# Mutating a minibinder against a YkgJ family cysteine cluster protein

The target is a bacterial YkgJ family cysteine cluster protein.

Target sequence: MPSTEQTAPTPDWFEGGVHFRCKGPECGDCCSGKRGPGAVWVNLAEMQQLADVMKLTLDQFTRRYVRRMGRGYSLIERANNDCIFYLPDKGCAVYEARPTQCRTYPFWGRIMAAREKWEQEAQQCPGINADETLVSAEEVRRQLKVDDGRH

Starting binder sequence: MTKEEIKEKTKEYFKKEFGLDLDVDGLELPDKGRLIVFVVDNNIDKELARASFNKDENGNYKYKSAYPGDYKNPEIDFAEVLDEFLESIR

Predicted starting complex, target first:
């Protein structure tokens, strides 16, 4: 029997907001390969922004730093699975031009799916739960939409 | 040739000559009318080779060069194979 009654949805676990602030470019914990192989997905506009910061043509940038992977394009990784732009002891070399995926971290669907996932991520990212910077649930949802829309 | 013609002929070539059912995709770069074609083995999620093309005055892409991907097959040099094929239909 399909029900026409609607039950009130359970509020998102983050309705009171979460505490997060990126520690800045020198951190790099999310860029390092300590968690194994990954992908930093980049679209054409993001490739162009990175190429501009690197003072490369788009062709030079894609040849040196981009691989075709799955149904998209990813930045290459070093043999130890570090993002190519992660510099040990210095962090992200292109922080101000980070792709959308990196800008929206940690506000990804997988991480925000449950409080337990958020707390697991807190063990890796020093910006999660680390100071009193409150990110409202509204802003979390905005970031989730931005991350989802990047493809 | 158009982007779609290059993709189709390249996919057909690898199927016919090597029995390989590879994914072939193209990325059009707005500056300079450049096209990059990627030859990908989706079973191992690796790029085998890529090729670059420049658009001529008639809007057709002209082959320039091929490059290795991020996977090295011990028996097949995919960049060399791709280069020889594209030169043959240039």
């Amino acid at each position: 029997m399909p029900s026409t009654e609607q039950t009130a949805p359970t509020p998102d676990w983050f309705e009171g907001g979460v505490h997060f602030r990126c520690k800045g470019p020198e951190c790099g914990d999310c860029c390092s390969g300590k968690r194994g192989p990954g992908a930093v997905w980049v679209n054409l506009a993001e490739m162009q922004q990175l190429a501009d910061v690197m003072k490369l043509t788009l062709d030079q940038f894609t040849r040196r730093y981009v691989r075709r992977m799955g149904r998209g394009y990813s930045l290459i990784e070093r043999a130890n699975n570090d993002c190519i732009f992660y510099l040990p002891d210095k962090g992200c070399a292109v922080y101000e031009a980070r792709p959308t995926q990196c800008r929206t971290y940690p506000f990804w669907g997988r991480i925000m799916a449950a409080r337990e996932k958020w707390e697991q991520e807190a063990q890796q990212c020093p910006g999660i739960n680390a100071d009193e910077t409150l990110v409202s649930a509204e802003e979390v949802r905005r970031q989730l939409k931005v991350d989802d829309g990047r493809h | 040739m158009t982007k779609e013609e290059i993709k189709e002929k390249t996919k057909e070539y690898f199927k016919k000559e090597f029995g390989l059912d590879l994914d072939v995709d193209g990325l059009e770069l707005p500056d300079k009318g450049r096209l990059i074609v990627f030859v990908v083995d989706n079973n191992i999620d690796k790029e085998l080779a890529r090729a670059s093309f420049n658009k001529d005055e008639n809007g057709n892409y002209k082959y320039k060069s091929a490059y290795p991907g991020d996977y090295k097959n011990p028996e097949i040099d995919f960049a060399e194979v791709l280069d020889e094929f594209l030169e043959s239909i240039r």

All structures and binding outcomes here are computed, not measured.

## Round 1: R34->K/D45->N

Q: Does the binder's R34->K/D45->N variant represent an improvement in predicted binding?

A: No, a regression. In the starting design, R34 forms a salt bridge with target D59, and D45 hydrogen-bonds to the backbone of target G70. The variant cannot be placed reliably. Lysine keeps the charge but may reach D59 less well, though neither mutation is isolated.

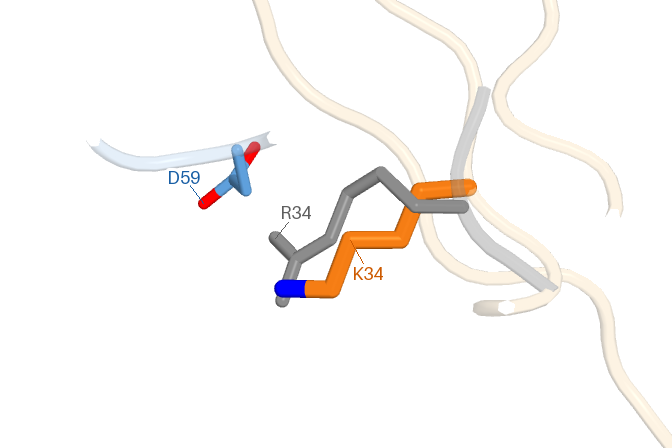
Binder R34->K beside target D59, with the old side chain gray, the new one orange and target residues blue, as in all close-ups. Each close-up shows one of several predicted models, with close polar atoms joined by dashes; the text counts only contacts that most of the models share.

## Round 2: K32->E/D70->E

Q: Does K32->E/D70->E weaken or strengthen the modelled association?

A: It weakens it. Both are loop residues: K32 has no lasting target contact, and D70 only grazes target R67. The variant's placement is uncertain, and these sparse contacts do not explain the loss.

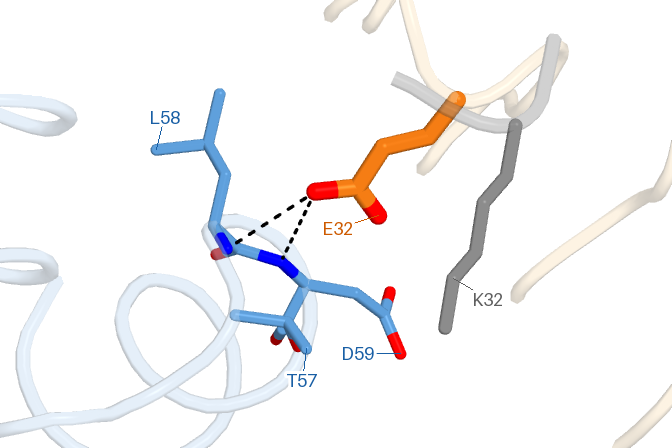
K32->E with target T57, L58 and D59.

## Round 3: D25->E/R50->K

Q: True or false: D25->E/R50->K makes the design a weaker predicted binder.

A: False, it becomes stronger and is the new running best. On the first strand, E25 still lies against target R68 but gives up aspartate's salt bridge to it and hydrogen bond to target Y73. On the third, K50 rests against target R63, where arginine bonded to the backbone of target T62 and V66.

Binder D45 loses its bond to target G70, while binder F38 and E47 gain contact with target R67. Closer packing may outweigh the lost polar bonds.

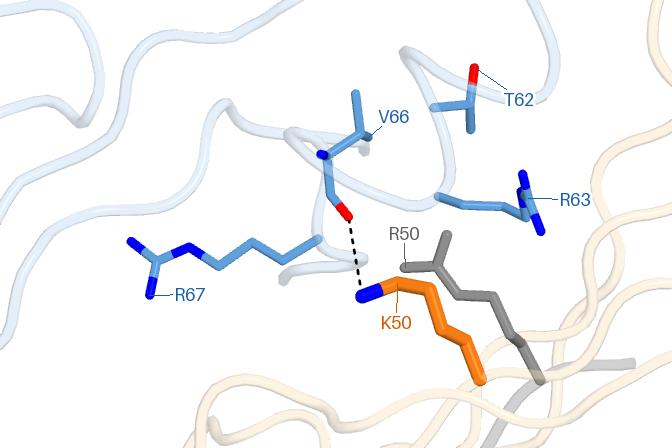
R50->K with target T62, R63, V66 and R67.

## Round 4: F38->M/D70->A

Q: Is F38->M/D70->A a poorer predicted binder than the running best?

A: Yes, a poorer binder. F38, on the second strand, lies against target R67, R68 and Y73; methionine keeps only the last two. Alanine still touches R67 but cannot form the salt bridge that D70 now makes there. Binder D23 gains a salt bridge to R68, yet the looser hold on R67 may matter more.

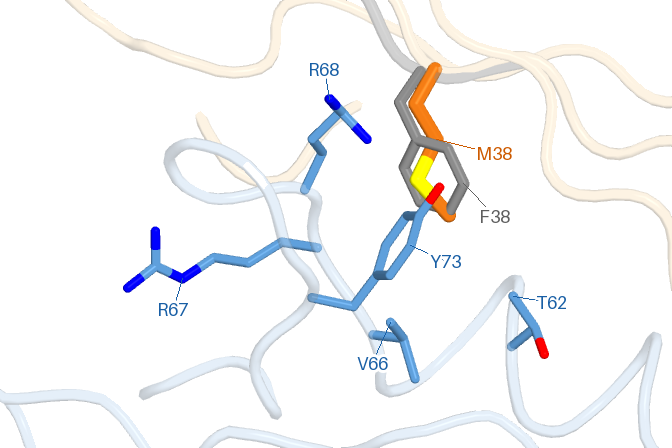
F38->M with target T62, V66, R67, R68 and Y73.

## Round 5: E25->S/L29->I/F38->L

Q: Is E25->S/L29->I/F38->L likely to make the binder stickier?

A: No, it is predicted to be far less sticky, with no dependable docking. Serine shortens the side chain lying along target R68, isoleucine reshapes the loop contact with target L58 and D59, and leucine removes the ring beside target Y73. Any of these could spoil the fit.

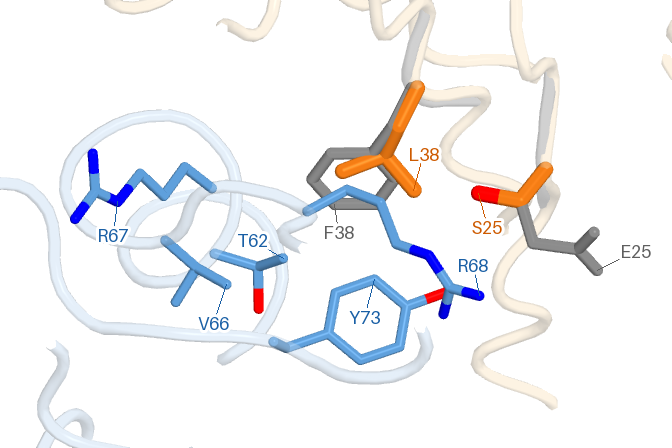
F38->L and E25->S, laid onto the earlier design's pose, with target T62, V66, R67, R68 and Y73.

## Round 6: D23->E/I36->L/F38->G

Q: What does D23->E/I36->L/F38->G do to the predicted interaction?

A: It loosens it greatly, leaving the binder's position unresolved. D23 only brushes target G70, while I36 leans on target R63. Glycine at 38 is the likeliest culprit, since it removes the whole side chain facing target R67, R68 and Y73 and tends to destabilize strands.

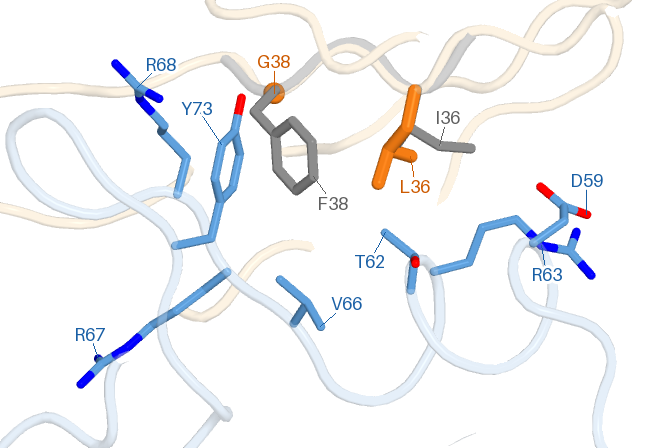
F38->G and I36->L, laid onto the earlier design's pose, with target D59, T62, R63, V66, R67, R68 and Y73.

## Round 7: I36->V/E47->M

Q: Does I36->V/E47->M improve predicted binding?

A: No, it is a large regression, and no trustworthy complex emerges. Valine offers target R63 less surface than isoleucine. E47, on the third strand, touches target R67 and hydrogen-bonds to the backbone of target R68, a polar role that methionine probably cannot fill.

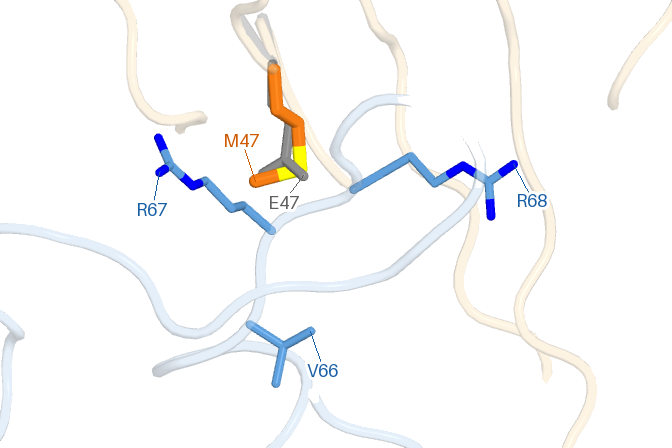
E47->M, laid onto the earlier design's pose, with target V66, R67 and R68.

## Round 8: E28->M/L29->F/F38->M

Q: Does E28->M/L29->F/F38->M weaken or strengthen the computed association?

A: It weakens it sharply, and the docking is uncertain. E28 scarcely meets target L44, but L29 fits against target L58 and D59, where phenylalanine may be too bulky. The loss of the ring at 38 could also contribute.

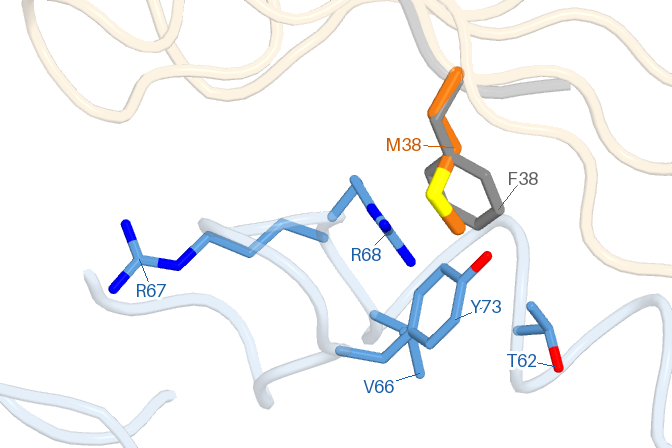
F38->M, laid onto the earlier design's pose, with target T62, V66, R67, R68 and Y73.

## Round 9: G26->L/P30->N

Q: True or false: G26->L/P30->N weakens predicted binding.

A: True, it becomes far weaker, with no settled placement. G26 skims target Y73, and P30 nestles against target L44 and L58. Asparagine puts a polar group at that greasy patch, and replacing glycine and proline may also alter the backbone's shape.

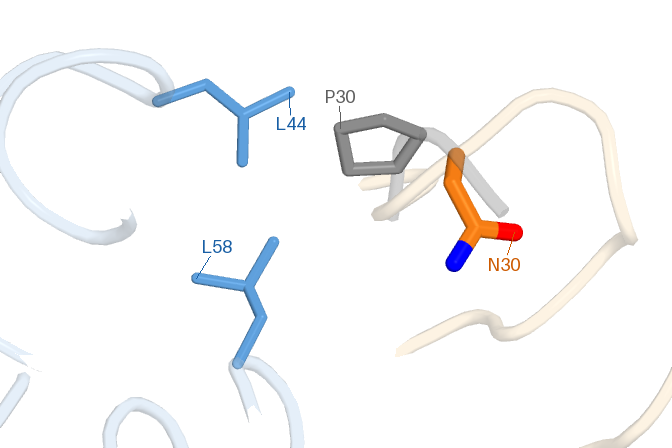
P30->N with target L44 and L58.

## Round 10: E25->D/I36->L/E47->F

Q: Is E25->D/I36->L/E47->F expected to bind more poorly than the running best?

A: Yes, more poorly. D25 recovers its salt bridge to target R68 and hydrogen bond to target Y73. L36 touches target T62 as well as R63, and binder K50 bonds to the T62 backbone. However, F47 keeps only the contact with target R67, losing the bond to the R68 backbone. That bond may matter more than the added contacts.

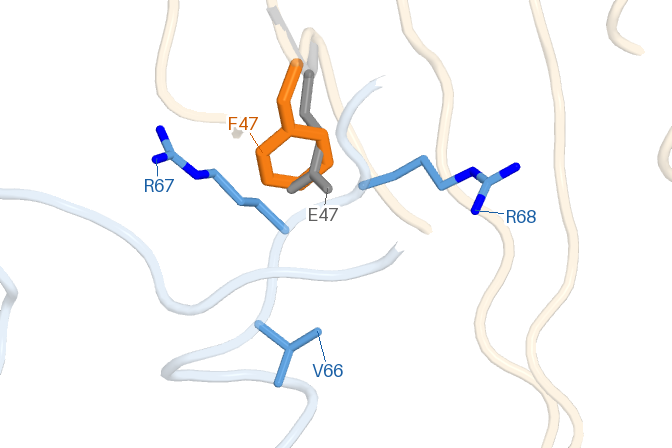
E47->F with target V66, R67 and R68.

## Round 11: E25->A/F38->I

Q: Is E25->A/F38->I likely to make the binder stickier?

A: No, likely less sticky. The modelled binder adopts another pose, with A25 just reaching target A113 and I38 against target G109. Both positions previously touched target R68, so shrinking them together may remove what holds the binder there.

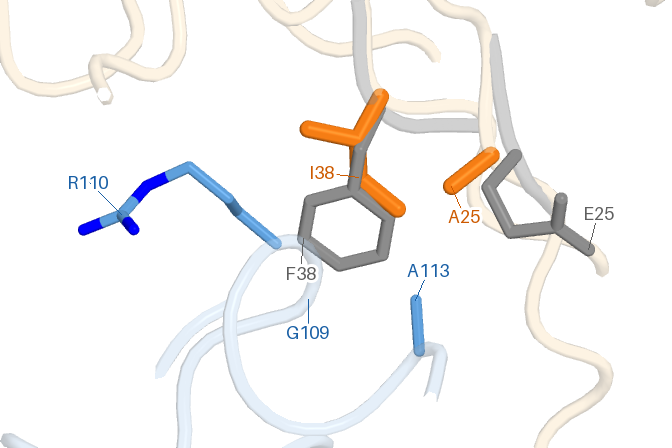
F38->I and E25->A, with the old binder laid onto the new pose, beside target G109, R110 and A113.

## Round 12: L29->D/D70->E

Q: What does L29->D/D70->E do to the modelled interaction?

A: It loosens it severely, and no convincing arrangement remains. Aspartate at 29 would put a negative charge beside hydrophobic target L58 and acidic target D59, a plausible mismatch. Glutamate at 70 keeps the charge that pairs with target R67, making it the less obvious suspect.

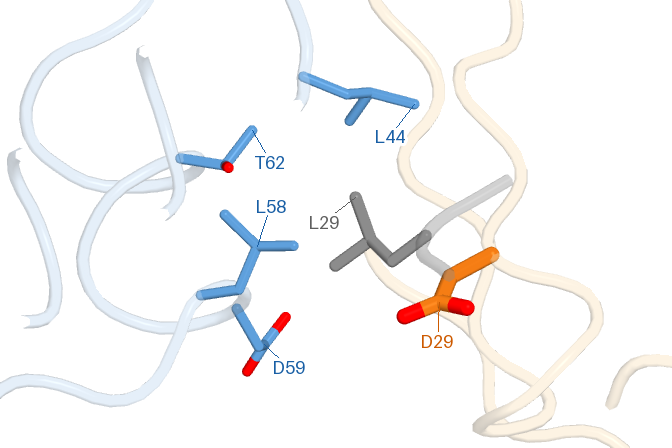
L29->D, laid onto the earlier design's pose, with target L44, L58, D59 and T62.

## Round 13: V40->A/D70->Q

Q: Does V40->A/D70->Q represent an improvement in predicted binding?

A: Yes, and it becomes the running best. A40, on the second strand, keeps valine's contact with target R68. Q70 trades the salt bridge to target R67 for a hydrogen bond, and also touches target I76 and bonds to the backbone of target E77.

Binder D23 gains a salt bridge to R68, and binder N42 bonds to the backbone of target G70. Glutamine's reach and alanine's small size may both help.

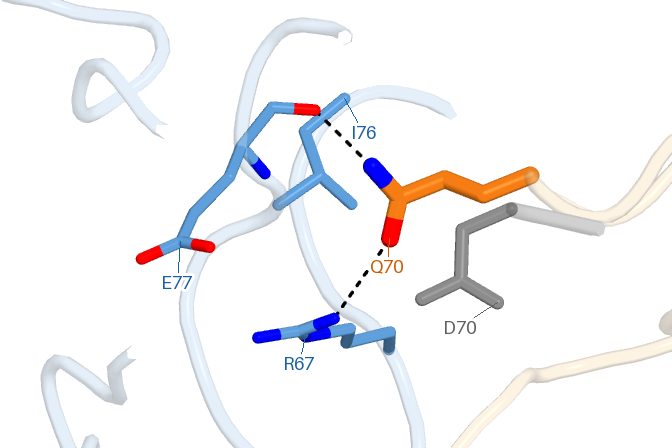
D70->Q with target R67, I76 and E77.

## Round 14: R34->E/F38->H

Q: Does R34->E/F38->H weaken or strengthen the predicted association?

A: It weakens it. On the second strand, E34 replaces the salt bridge to target D59 with a close pairing of negative charges. F38 now spans target T62, V66, R67, R68 and Y73, whereas the smaller, more polar histidine reaches only R68 and Y73. Binder K50 and Q70 also lose bonds to the backbone of target V66 and E77, respectively. Repulsion and poorer packing probably both contribute.

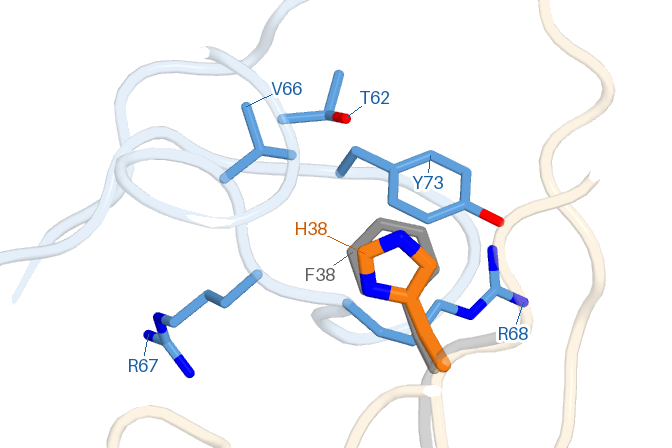
F38->H with target T62, V66, R67, R68 and Y73.

## Round 15: D45->N/E47->S/Q70->E

Q: True or false: D45->N/E47->S/Q70->E makes the design a weaker predicted binder.

A: False, it becomes stronger and takes over as the running best. N45, on the third strand, stays against target M69 and adds a hydrogen bond from its own backbone to target R67. S47 leaves R67 but preserves the bond to the backbone of target R68. E70 loses glutamine's hydrogen bonds yet still touches R67 and target I76, and binder I36 gains contact with target T62.

The third strand may simply seat better. N45 and E70 both appeared in losing variants, so their value may depend on the accompanying residues.

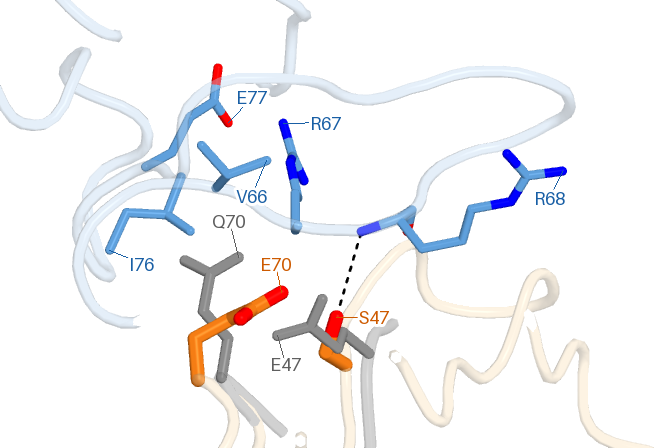
Q70->E and E47->S with target V66, R67, R68, I76 and E77.

## Round 16: E25->R/L29->M/N42->F

Q: Is E25->R/L29->M/N42->F a poorer predicted binder than the running best?

A: Yes, far poorer, and its location on the target is unclear. R25 would bring positive charge to target R68, and methionine changes the fit against target L58 and D59. Phenylalanine cannot supply the hydrogen bond from loop residue N42 to the backbone of target G70. Each is a plausible cost.

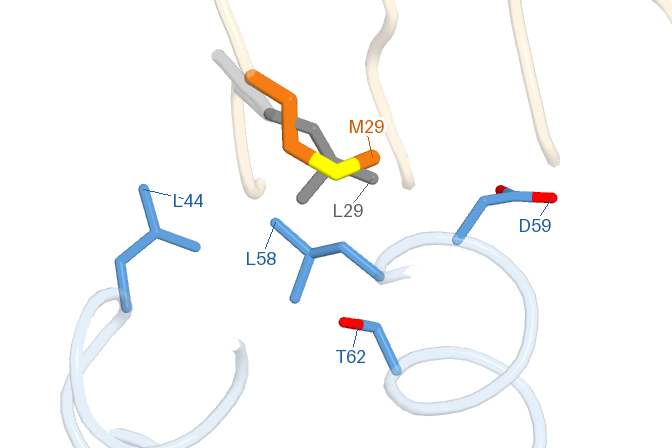
L29->M, laid onto the earlier design's pose, with target L44, L58, D59 and T62.

## Round 17: E25->Q/R34->N/K50->P

Q: Is E25->Q/R34->N/K50->P likely to make the binder stickier?

A: No, it is predicted to be much less sticky. The pose changes, putting Q25, N34 and P50 against target L56, K90 and L87, respectively. Gone are the salt bridge from R34 to target D59 and the bonds from K50 to the backbone of target R63 and V66. Proline may also distort the third strand.

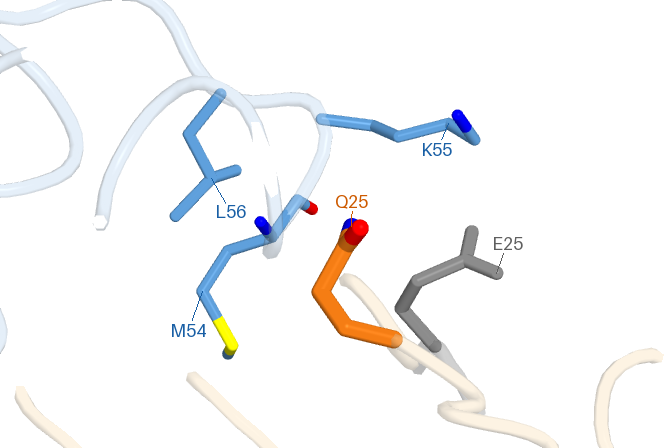
E25->Q, with the old binder laid onto the new pose, beside target M54, K55 and L56.

## Round 18: K50->M/E70->D

Q: What does K50->M/E70->D do to the computed interaction?

A: It loosens it greatly, and the binder shifts. M50 meets target I84, while D70 keeps target I76 but loses R67. Methionine resembles lysine in length but lacks the amine that bonds to the target backbone. Since D70 occurs in earlier running bests, position 50 is the likelier cause.

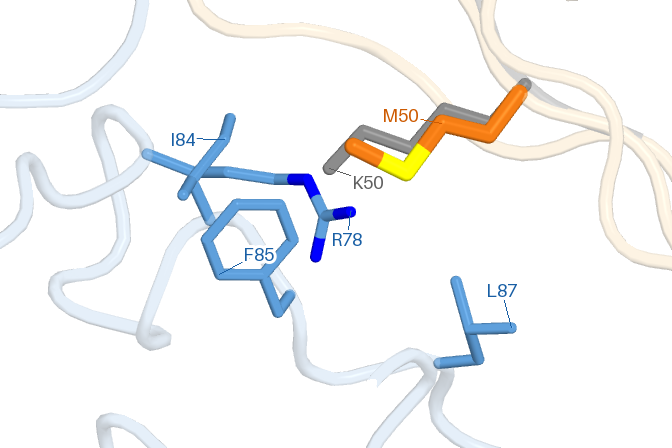
K50->M, with the old binder laid onto the new pose, beside target R78, I84, F85 and L87.

## The resulting design

The overall best comes from round 15 and carries D25->E/V40->A/D45->N/E47->S/R50->K/D70->E. It is predicted to bind far better than the starting design, with a confidently modelled interface.

Final binder sequence: MTKEEIKEKTKEYFKKEFGLDLDVEGLELPDKGRLIVFVADNNINKSLAKASFNKDENGNYKYKSAYPGEYKNPEIDFAEVLDEFLESIR

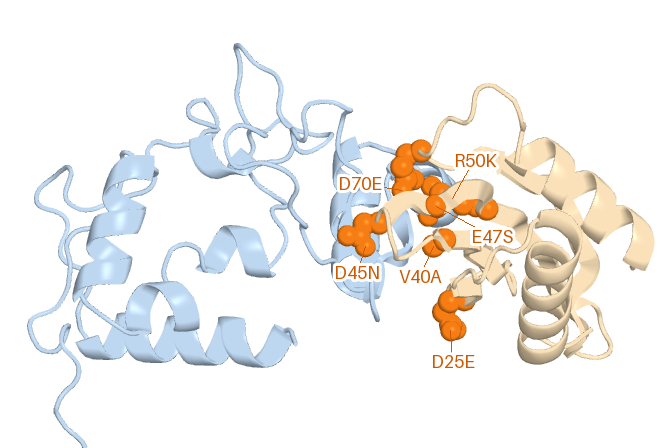
The whole final complex, with the target pale blue, the binder pale orange and side chains that differ from the start as orange spheres.

## What this target wants

Because every round combines mutations, preferences at single positions are inferences.

The predictions favor phenylalanine at binder position 38, spanning target T62, the V66 to R68 strand segment and Y73. Every variant replacing it fares worse. They also favor hydrophobic L27, L29 and P30 over target L44, M47 and L58, with I36 against target T62 and R63.

Around this core, the favored charges complement the target: binder R34 faces target D59, binder D23 and E25 flank target R68, and binder E70 lies by target R67. Glutamine also serves at 70.

The target's exposed backbone appears to want polar partners: binder N42 for G70, S47 for R68, and K50 for R63 and V66. Alanine suffices at binder position 40, and asparagine suits 45 in this setting.

The predictions argue against nonpolar residues at 47 or 50, acids facing target D59, a base facing target R68, and reshaping the binder loop at 29 and 30. Extra salt bridges alone do not ensure better predicted binding.